A tryptophan dominates this site: broad, flat and greasy, it sits on a helix beside an asparagine, a cysteine and a tyrosine. Nearby, a second tryptophan and two phenylalanines extend the aromatic surface, and a loop runs past with a glutamate and exposed backbone. The target is a transglycosylase SLT domain-containing protein from Aeromonadales; such enzymes cleave the glycan strands of bacterial cell walls. The binder is a 93-residue miniprotein. Every structure and binding effect here is a computer's prediction, and none has been measured.

Target sequence: MNKIKLFSFLLAGLLVLSQSSDAAQMQCHGKAAHWRDIAYSTGVMNKYKDVRNCIAWTAYQFDLPEELLYAMLDVERGPINGKCRTNKNGTQDCGPAQINDVRLKELKEFNLTKSDIKSKPCHNVWAMGYLLRREIERADGKIWRGVGNYHYNYSANPEIHNRYIRKVKSSWRKLNKKIESYCNQ

Starting binder sequence: MKFIFKTKLKEPTVEIILEPIRDNGKRVKVEIRFPNGDVVVFESKVSDKVAKKEESELKKVLKSGEVTRVYITPNGTIILKNKNGETLRIEKL

Predicted structure:
């Protein structure tokens, strides 16, 4: 069920005092710490430090596990800034999430251009989250079918599709093991 | 544009505010308030005529009861969708 918040017509003067409390907190060296903060303090996610909040926002906005987005970025191994890789068929995969040219028309309604996807890591990550959510919905909410279809359509080649899923699952497990190793030292 | 965001958020609220500015036009502000009290603000400057039109159109779509999803891009574009994933309104800030 989708959650919708209606407009409040009054905002001015609202002062919000916030004490951050995060449900994803875990015990590490006897202290409560958020998984993400542990991952960055160990250097495991250092490549993505400048987009950490954008990854978290993207995960929230599209109702995706934040760890899944990191695992997919780890598997894609795309350049964080300003580069594309040219495929055999002449199309390009651009940025950290390796978003292919054929996806650009799906992004035009959001005013996201190829330049945005290529050169702006936060825009690239947001587009990944959108495309992944759409693939999950096309798969009737089946997350792993959606993850595989983000990379390669199942009916077109199940082996390429399934190999990507295995890589993402492996990356997710590896990230968790690094965090656990740090916290058990 | 700068996000301030925490992953424990459950249900953000979205407010769109039009404020006069000294040099003409209005500042369009989109404030996303998260249950933990964090606020993310997107801002744009528009003419008075455009601001009034966009506010009126946005309110009309929101009152329709058809909106089930709200997406906000890193460049501040707001996208309203229905239950079938069809775009009802796109608001560029």
């Amino acid at each position: 069920m989708n959650k919708i918040k209606l407009f409040s017509f009054l905002l001015a003067g609202l002062l919000v005092l916030s004490q951050s409390s995060d449900a994803a907190q875990m015990q590490c060296h006897g202290k409560a710490a958020h998984w993400r903060d542990i991952a960055y303090s160990t250097g495991v996610m250092n490549k993505y430090k400048d987009v950490r909040n954008c990854i978290a926002w993207t995960a929230y906005q599209f109702d995706l596990p934040e760890e899944l987005l990191y695992a997919m970025l780890d598997v894609e191994r795309g350049p964080i800034n300003g580069k594309c890789r040219t495929n055999k068929n002449g199309t390009q995969d651009c940025g950290p999430a390796q978003i292919n040219d054929v996806r650009l028309k799906e992004l035009k309604e959001f005013n996201l251009t190829k330049s945005d996807i290529k050169s702006k890591p936060c825009h690239n990550v947001w587009a990944m989250g959108y495309l992944l959510r759409r693939e999950i919905e096309r798969a009737d909410g089946k997350i792993w079918r959606g993850v595989g279809n983000y990379h390669y359509n199942y009916s077109a080649n199940p082996e390429i599709h399934n190999r990507y899923i295995r890589k993402v699952k492996s990356s997710w497990r590896k990230l968790n093991k690094k965090i656990e190793s740090y916290c058990n030292q | 544009m700068k996000f301030i965001f925490k992953t424990k958020l459950k249900e953000p609220t979205v407010e769109i505010i039009l404020e006069p500015i000294r040099d003409n036009g209005k500042r369009v502000k989109v404030e996303i308030r998260f249950p933990n009290g964090d606020v993310v603000v997107f801002e744009s400057k528009v003419s008075d005529k455009v601001a009034k039109k966009e506010e009126s159109e946005l309110k009309k779509v929101l009152k329709s009861g058809e909106v089930t999803r709200v997406y906000i891009t890193p460049n501040g574009t707001i996208i309203l969708k229905n239950k079938n994933g069809e775009t009802l309104r796109i608001e560029k800030l």

In these chains the dominant tryptophan is the target's Trp57, the second is its Trp126, and the loop spans its Glu109 to Leu112. The start has no settled predicted pose, so its contacts are unknown. Each step below alters the working design, meaning the best so far.

Q: Step 1 makes Leu9Asp + Tyr71Ile + Thr73Ala in the binder. Position 9 lies in a loop, 71 and 73 on strand 4. With no reliable pose to consult, what might smaller side chains on that strand do?

A: The predicted effect is positive, and all three substitutions are carried forward. Ile71 now lies against the target's Phe62, Phe110 and Trp126, and Ala73 against Phe110 and Trp126, while Asp9 touches nothing consistently. Compact, nonpolar side chains probably suit this aromatic patch, though the three changes aren't separated.

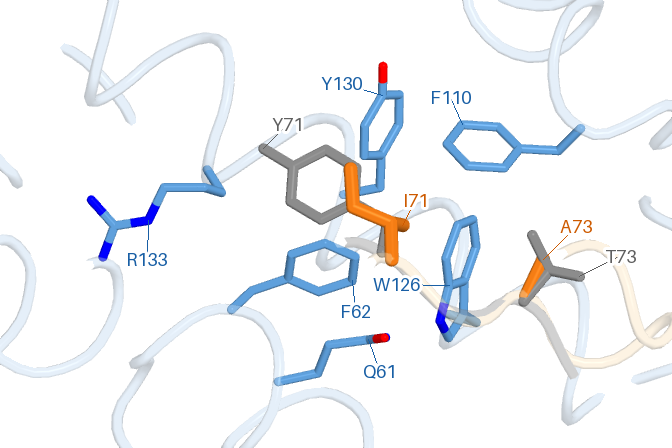
Binder substitutions Tyr71Ile + Thr73Ala, old side chains gray and new ones orange, with the target's Gln61, Phe62, Phe110, Trp126, Tyr130 and Arg133 in blue. Here and below, any dashes link polar atoms that lie close in one sampled model; the discussion ignores those that don't recur across predictions.

Q: Step 2 tries Asn75Ala + Ile90Gln + Lys92Asn. Loop residue Asn75 hydrogen-bonds through its side chain to the backbone of the target's Phe110 and Asn111 and rests on Leu112. On strand 6, Ile90 and Lys92 only graze Glu109 and Asn111. Is the trade worthwhile?

A: The predicted effect is neutral, so the working design stays unchanged. Ala75 keeps only a contact with Asn111, but Gln90 hydrogen-bonds to the backbone of Glu109 and Asn92 to Asn111. The pose shifts: binder Arg69 gains a hydrogen bond to the backbone of Gln61, while Ile71 loses its aromatic contacts. Gains and losses may roughly cancel.

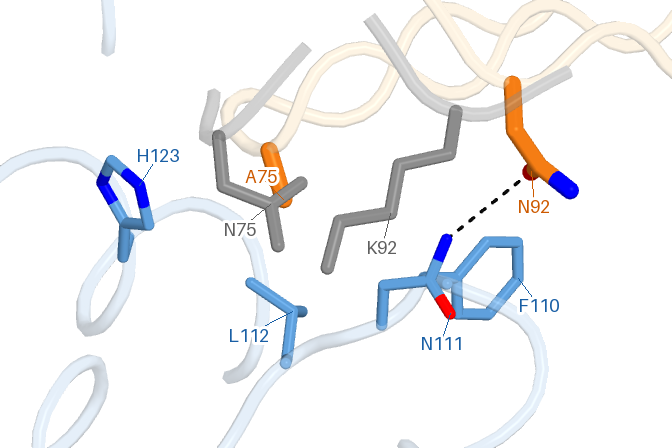
Binder substitutions Asn75Ala + Lys92Asn, with the target's Phe110, Asn111, Leu112 and His123.

Q: Step 3 proposes Ile32Thr + Ile72Tyr. Ile32, on strand 2, packs against the target's Trp57. So does Ile72 on strand 4, whose backbone also hydrogen-bonds to Gln61 and Trp126. What follows from one more polar and one much larger side chain?

A: Here the predicted effect is negative, and neither change is kept. No reliable pose remains, so new contacts can't be read. A likely reason is that threonine offers Trp57 less greasy surface and tyrosine needs more room, but the pair can't be split.

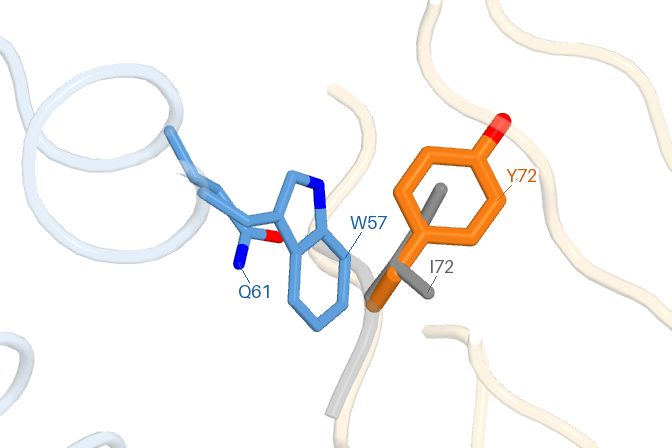
Binder substitution Ile72Tyr, with the target's Trp57 and Gln61.

Q: Step 4 combines Phe34Leu + Thr68Ile + Ala73Gln. Phe34, on strand 2, packs against the target's Ala56 and Trp57; Thr68 merely grazes Lys5; Ala73 sits against Phe110 and Trp126. Can the site accept these side chains?

A: The predicted effect is strongly negative, and the working design stands. The pose is no longer dependable. Losing an aromatic ring near Trp57 and placing a longer, polar glutamine among aromatics are both plausible causes; the step doesn't say which matters more.

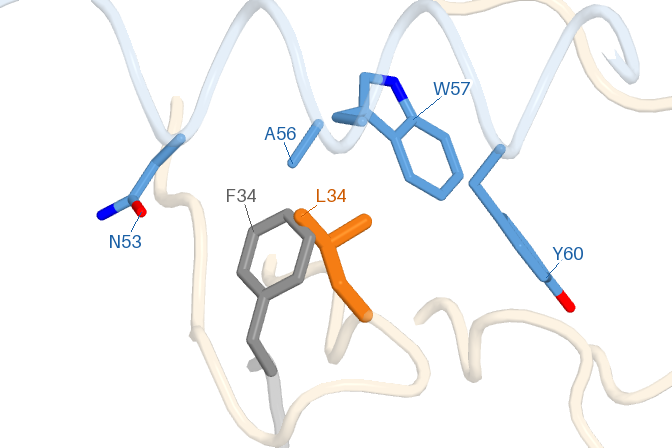
Binder substitution Phe34Leu, the variant laid onto the earlier design's pose, with the target's Asn53, Ala56, Trp57 and Tyr60.

Q: Step 5 tests Ile32Lys + Thr77Glu + Lys81Arg. Ile32 again covers the target's Trp57. On strand 5, Thr77 packs on Phe110 and its side chain hydrogen-bonds to that residue's backbone, while Lys81 forms a salt bridge with Glu109. How do the new charges fare?

A: Negative is the predicted effect, and nothing is carried forward. The model again gives no trustworthy pose. Glu77 may bring unwelcome negative charge near Glu109, and Lys32 puts a charge where a greasy side chain had been; the blame can't be divided.

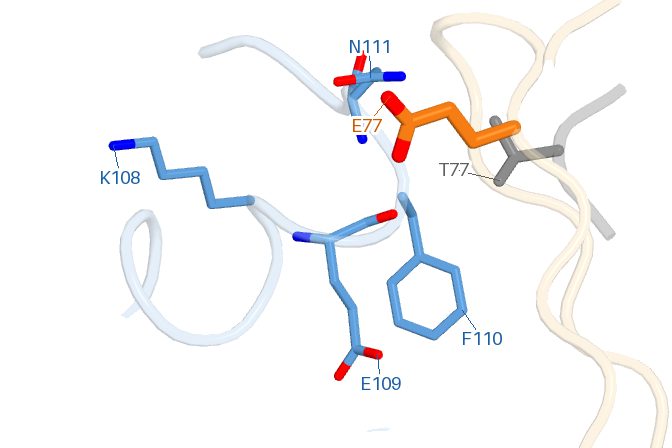
Binder substitution Thr77Glu, the variant laid onto the earlier design's pose, with the target's Lys108, Glu109, Phe110 and Asn111.

Q: Step 6 makes Val40Leu + Ile79Val. Val40, on strand 3, packs on the target's Asn53; Ile79, on strand 5, packs on Glu109 and Phe110. One side chain grows and the other shrinks. What changes?

A: A positive predicted effect, so both enter the working design. Leu40 reaches Asn53, Cys54 and Trp57, while Val79 keeps both of its predecessor's contacts. Binder Ile90 also settles against Glu109. The longer leucine probably covers more nonpolar surface, though Ile79Val may contribute.

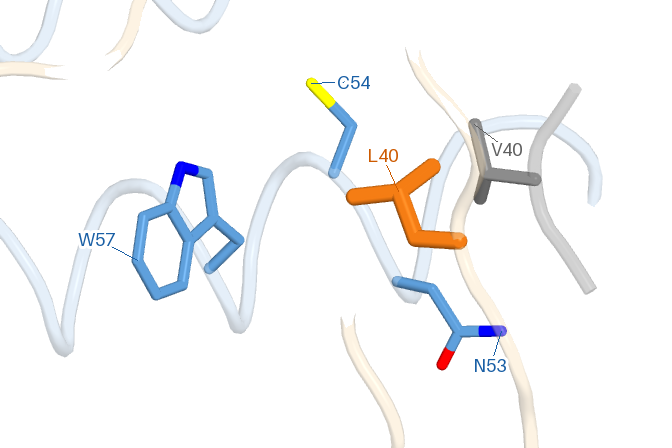
Binder substitution Val40Leu, with the target's Asn53, Cys54 and Trp57.

Q: Step 7 introduces Phe5Tyr + Glu11Lys + Val70Arg. Loop residue Phe5 has no consistent target contact. Glu11, also in a loop, packs on the target's Tyr60 and hydrogen-bonds to it. Val70, on strand 4, brushes Gln61. Does this edge of the interface care?

A: The predicted effect is close to nil, and the working design is retained. Lys11 still packs on Tyr60 but loses the hydrogen bond, Arg70 brushes Gln61 as valine did, and Tyr5 remains uninvolved. With the pose also shifting, the edge seems tolerant of this set.

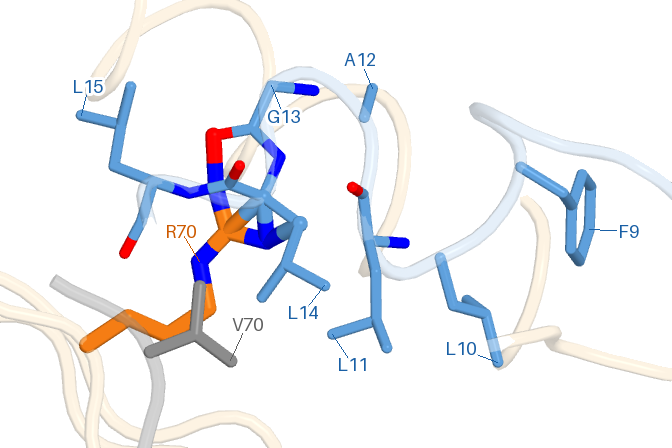
Binder substitution Val70Arg, with the target's Phe9, Leu10, Leu11, Ala12, Gly13, Leu14 and Leu15.

Q: Step 8 brings Phe5Tyr + Phe42Tyr + Leu62Asn. Phe42, on strand 3, packs on the target's Trp57; Phe5 and the helix residue Leu62 have no consistent contact. What does one added hydroxyl at position 42 accompany?

A: The predicted effect turns out negative, and the set is dropped. Tyr42 no longer holds Trp57, and Leu40 loses Asn53 as the pose moves. The added polarity may fit poorly beside the tryptophan, but Leu62Asn could equally disturb the binder itself.

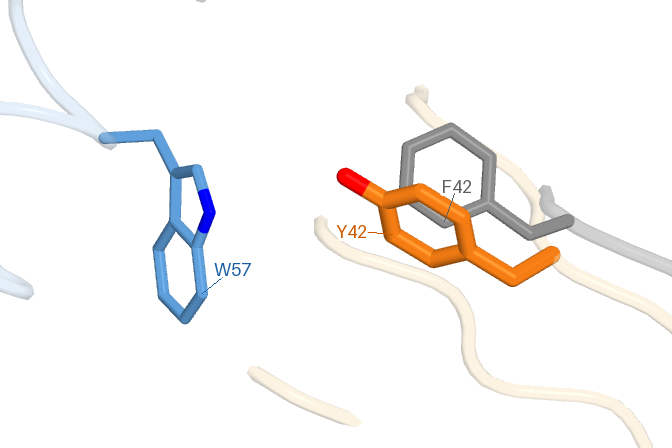
Binder substitution Phe42Tyr, the old binder laid onto the new pose, with the target's Trp57.

Q: Step 9 offers Phe42Asp + Thr77Ala + Lys92Glu. Phe42 packs on the target's Trp57, Thr77 packs on Phe110 and hydrogen-bonds to its backbone, and Lys92 packs on Asn111. Which contacts survive?

A: Strongly negative is the predicted effect, and the working design holds. Asp42 loses Trp57; Ala77 keeps Phe110 without the hydrogen bond; Glu92 keeps Asn111 and adds a hydrogen bond to it. Leu40 also loses Asn53 and Cys54. A charged, shorter side chain in phenylalanine's place is a likely contributor, though not an isolated one.

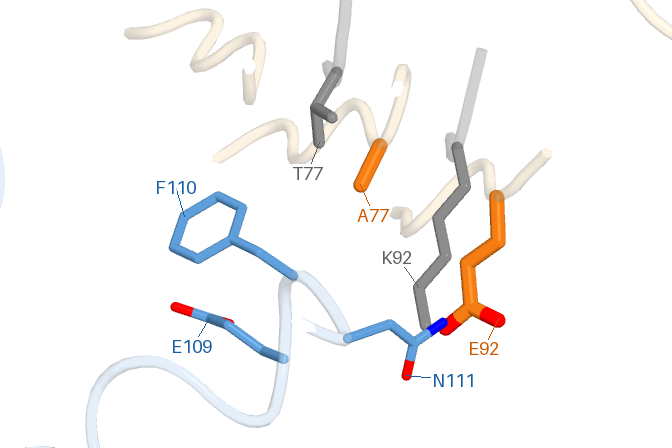
Binder substitutions Thr77Ala + Lys92Glu, the old binder laid onto the new pose, with the target's Glu109, Phe110 and Asn111.

Q: Step 10 pairs Val14Ile + Thr77Tyr. Val14, on strand 1, packs on the target's Trp57; Thr77 has its packing on Phe110 and its hydrogen bond to that backbone. Would bulk help at both places?

A: The prediction is a negative effect, and neither substitution stays. Ile14 still packs on Trp57. Tyr77 touches Phe110 and Asn111 and hydrogen-bonds to Asn111, but the bond to Phe110's backbone is gone. Elsewhere Leu40 loses Cys54 and Ile90 loses Glu109. Tyrosine's size may force the shift, so local gains needn't help overall.

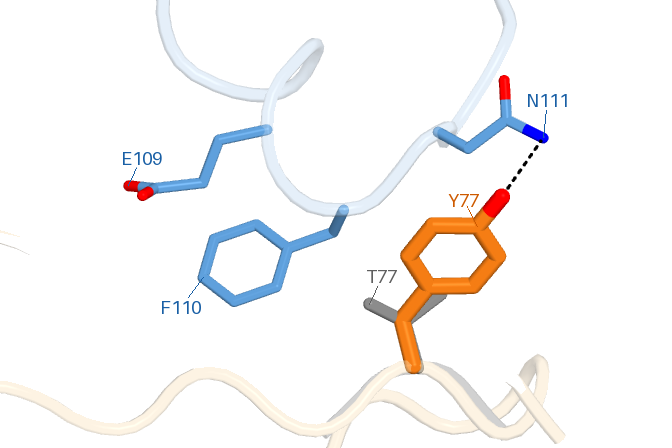
Binder substitution Thr77Tyr, with the target's Glu109, Phe110 and Asn111.

Q: Step 11 tries Val39Ile + Asn75Thr. Val39, on strand 3, grazes the target's Asn53. Asn75 hydrogen-bonds to the backbone of Phe110 and Asn111 and packs on Leu112. Can a smaller side chain replace it?

A: The predicted effect is positive, and both substitutions join the working design. Thr75 keeps the hydrogen bond to Phe110's backbone and the packing on Leu112, but drops the bond to Asn111. Ile39 still only grazes Asn53, and Ile90 loses Glu109. These contacts don't explain the gain.

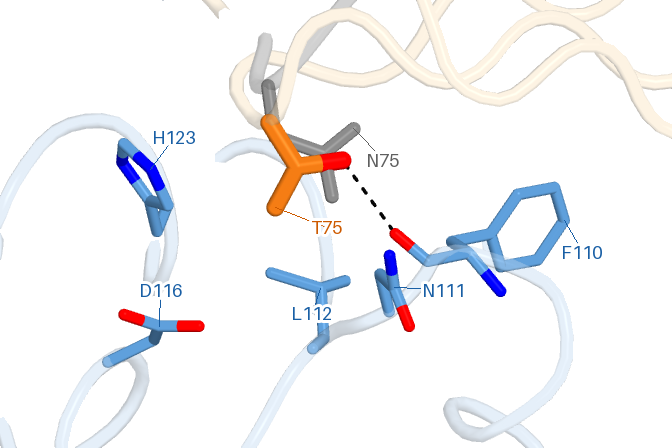
Binder substitution Asn75Thr, with the target's Phe110, Asn111, Leu112, Asp116 and His123.

Q: Step 12 sets Thr13Ile + Arg22Pro + Ile32Lys. Thr13, on strand 1, and Arg22, in a loop, have no consistent target contact; Ile32 packs on the target's Trp57. What does the lysine do in this newer background?

A: It belongs to a set with a negative predicted effect, and the set is discarded. Lys32 leaves Trp57 and just grazes Gln61. Phe34 gains Tyr60, but Glu11 loses Tyr60 and Pro12 loses Trp57. Exchanging a greasy side chain for a charged one is a plausible cause, with Arg22Pro another candidate.

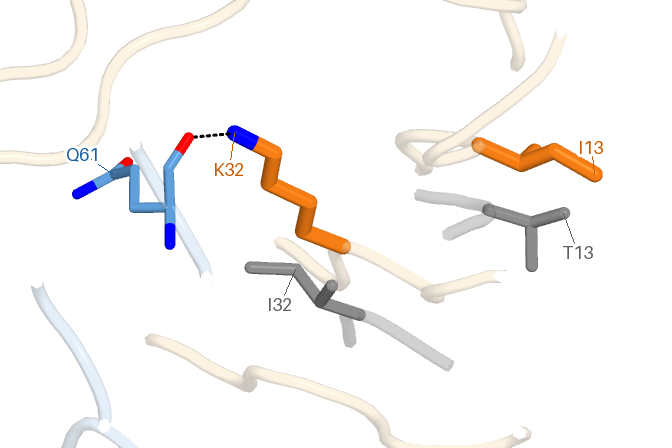
Binder substitutions Ile32Lys + Thr13Ile, the old binder laid onto the new pose, with the target's Gln61.

Q: Step 13 puts in Asp38Tyr + Lys63Ser + Ala73Met. Asp38, on strand 3, packs on the target's Asn53 and hydrogen-bonds to it. Lys63, on the helix, is uninvolved, and Ala73 lies against Phe110 and Trp126. Is there room for more bulk?

A: A large negative effect is predicted, and the working design remains. No reliable pose is left to inspect. Methionine may be too big for alanine's place, and tyrosine removes aspartate's charge, but the contributions stay tangled.

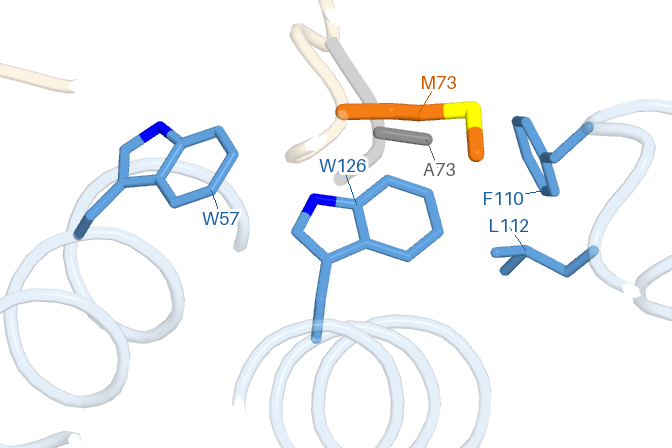
Binder substitution Ala73Met, with the target's Trp57, Phe110, Leu112 and Trp126.

Q: Step 14 needs only two changes, Ile32Lys + Val70Ile. Ile32 packs on the target's Trp57; Val70 grazes Leu6 and Gln61. What comes of a charge at one and an extra carbon at the other?

A: The predicted effect is negative, and large, so neither is adopted. Lys32 still packs on Trp57 here, while Ile70 finds no consistent contact. Glu11 loses Tyr60 and Pro12 loses Trp57. Lysine's charge may be costly beside the tryptophan even when contact persists.

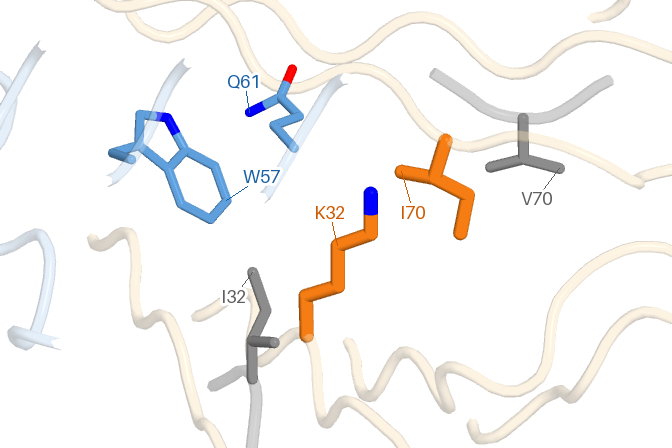
Binder substitutions Ile32Lys + Val70Ile, the old binder laid onto the new pose, with the target's Trp57 and Gln61.

Q: Step 15 combines Ile32Phe + Ile39Val + Lys81Arg. Ile32 packs on the target's Trp57, Ile39 grazes Asn53, and Lys81 has its salt bridge with Glu109. Does an aromatic at 32 match the aromatic target?

A: Again the predicted effect is negative, and the working design is unchanged. Phe32 loses Trp57, as do Pro12 and Val14, though Pro74 gains it. Arg81 keeps the salt bridge and adds a hydrogen bond to Tyr130. Phenylalanine's larger ring may not fit where isoleucine did.

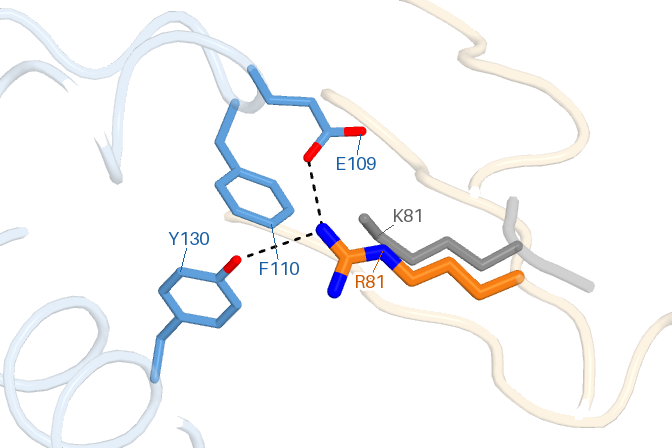
Binder substitution Lys81Arg, with the target's Glu109, Phe110 and Tyr130.

Q: Step 16 applies Pro12Val + Val70Ile + Glu91Val. Loop residue Pro12 packs on the target's Trp57 and Tyr60, Val70 grazes Leu6 and Gln61, and Glu91, on strand 6, has no consistent contact. How does Ile70 behave without Lys32?

A: This time the predicted effect is positive, and all three are carried forward. Val12 keeps Trp57 and Tyr60. Ile70 packs on Phe9, and its backbone hydrogen-bonds to Gln61, although Glu11 loses Tyr60. The added nonpolar contact with Phe9 may help, but the step doesn't isolate it.

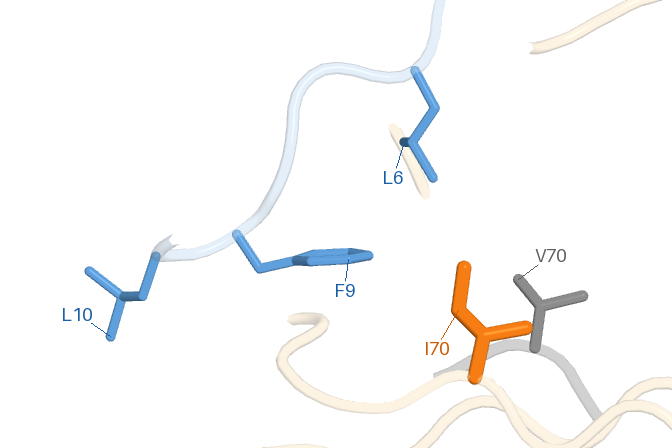
Binder substitution Val70Ile, with the target's Leu6, Phe9 and Leu10.

Q: Step 17 tests Ile4Leu + Phe42Tyr + Ala73Gly. Ile4, in a loop, lacks consistent contact; Phe42 packs on the target's Trp57, and Ala73 on Phe110 and Trp126. Can position 73 be smaller still?

A: The set has a negative predicted effect and isn't kept. Tyr42 does hold Trp57, but Gly73 only grazes its two aromatics. Ile72 loses a backbone hydrogen bond to Trp57, Pro74 loses Cys122, and Thr77 loses its bond to Phe110's backbone. Glycine's missing side chain plausibly weakens the packing.

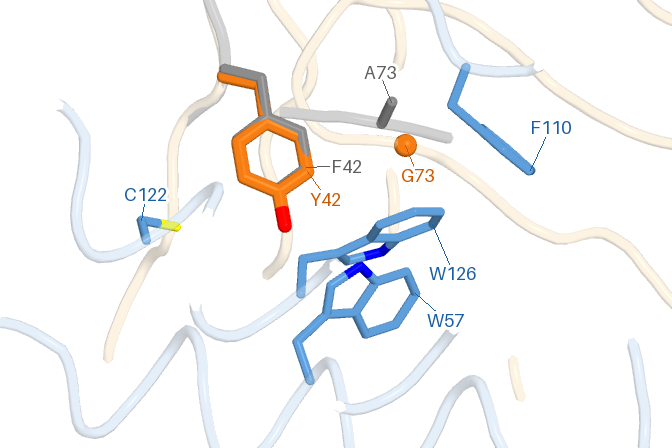
Binder substitutions Phe42Tyr + Ala73Gly, with the target's Trp57, Phe110, Cys122 and Trp126.

The design from step 16 is therefore the best overall, with a large predicted improvement over the start and a confident predicted interface.

Final binder sequence: MKFIFKTKDKEVTVEIILEPIRDNGKRVKVEIRFPNGDILVFESKVSDKVAKKEESELKKVLKSGEVTRIIIAPTGTIVLKNKNGETLRIVKL

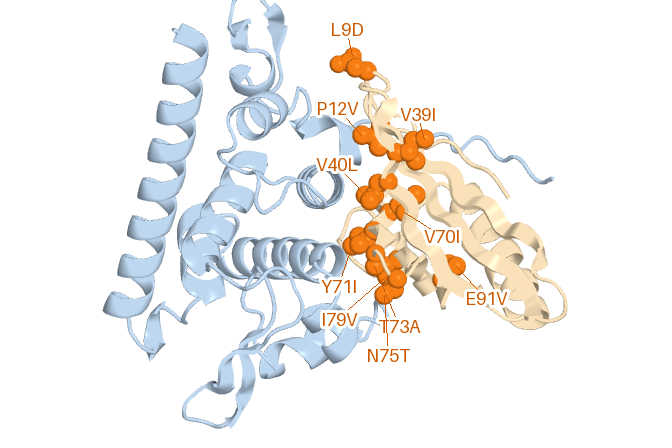
The whole final complex, target pale blue and binder pale orange, with side chains that differ from the start as orange spheres.

What does this target want from a binder? The predictions favor a greasy cover over its Trp57, built from Val12, Val14, Ile32, Phe34, Leu40, Phe42 and Ile72. At 32, threonine, lysine and phenylalanine all appear only in sets that score worse, so isoleucine looks the safest choice. Phe34 and Phe42 also look worth keeping, since their replacements fare no better, though always in company.

Beside Phe110 and Trp126, position 73 seems to want alanine: glutamine, methionine and glycine each sit in losing sets. Ile71 adds nonpolar cover there. Along the loop, threonine at 75 and 77 pairs modest size with a side-chain hydrogen bond to Phe110's backbone; glutamate, alanine and tyrosine at 77 all accompany losses. At the other edge, Asp38 suits Arg52 and Asn53, with a salt bridge to the arginine.

The predictions advise against charge facing Trp57 and against bulk at 73. Position 70 is less certain, because isoleucine appears in both a losing and a winning set. Since substitutions nearly always came together, these are leanings to test one at a time.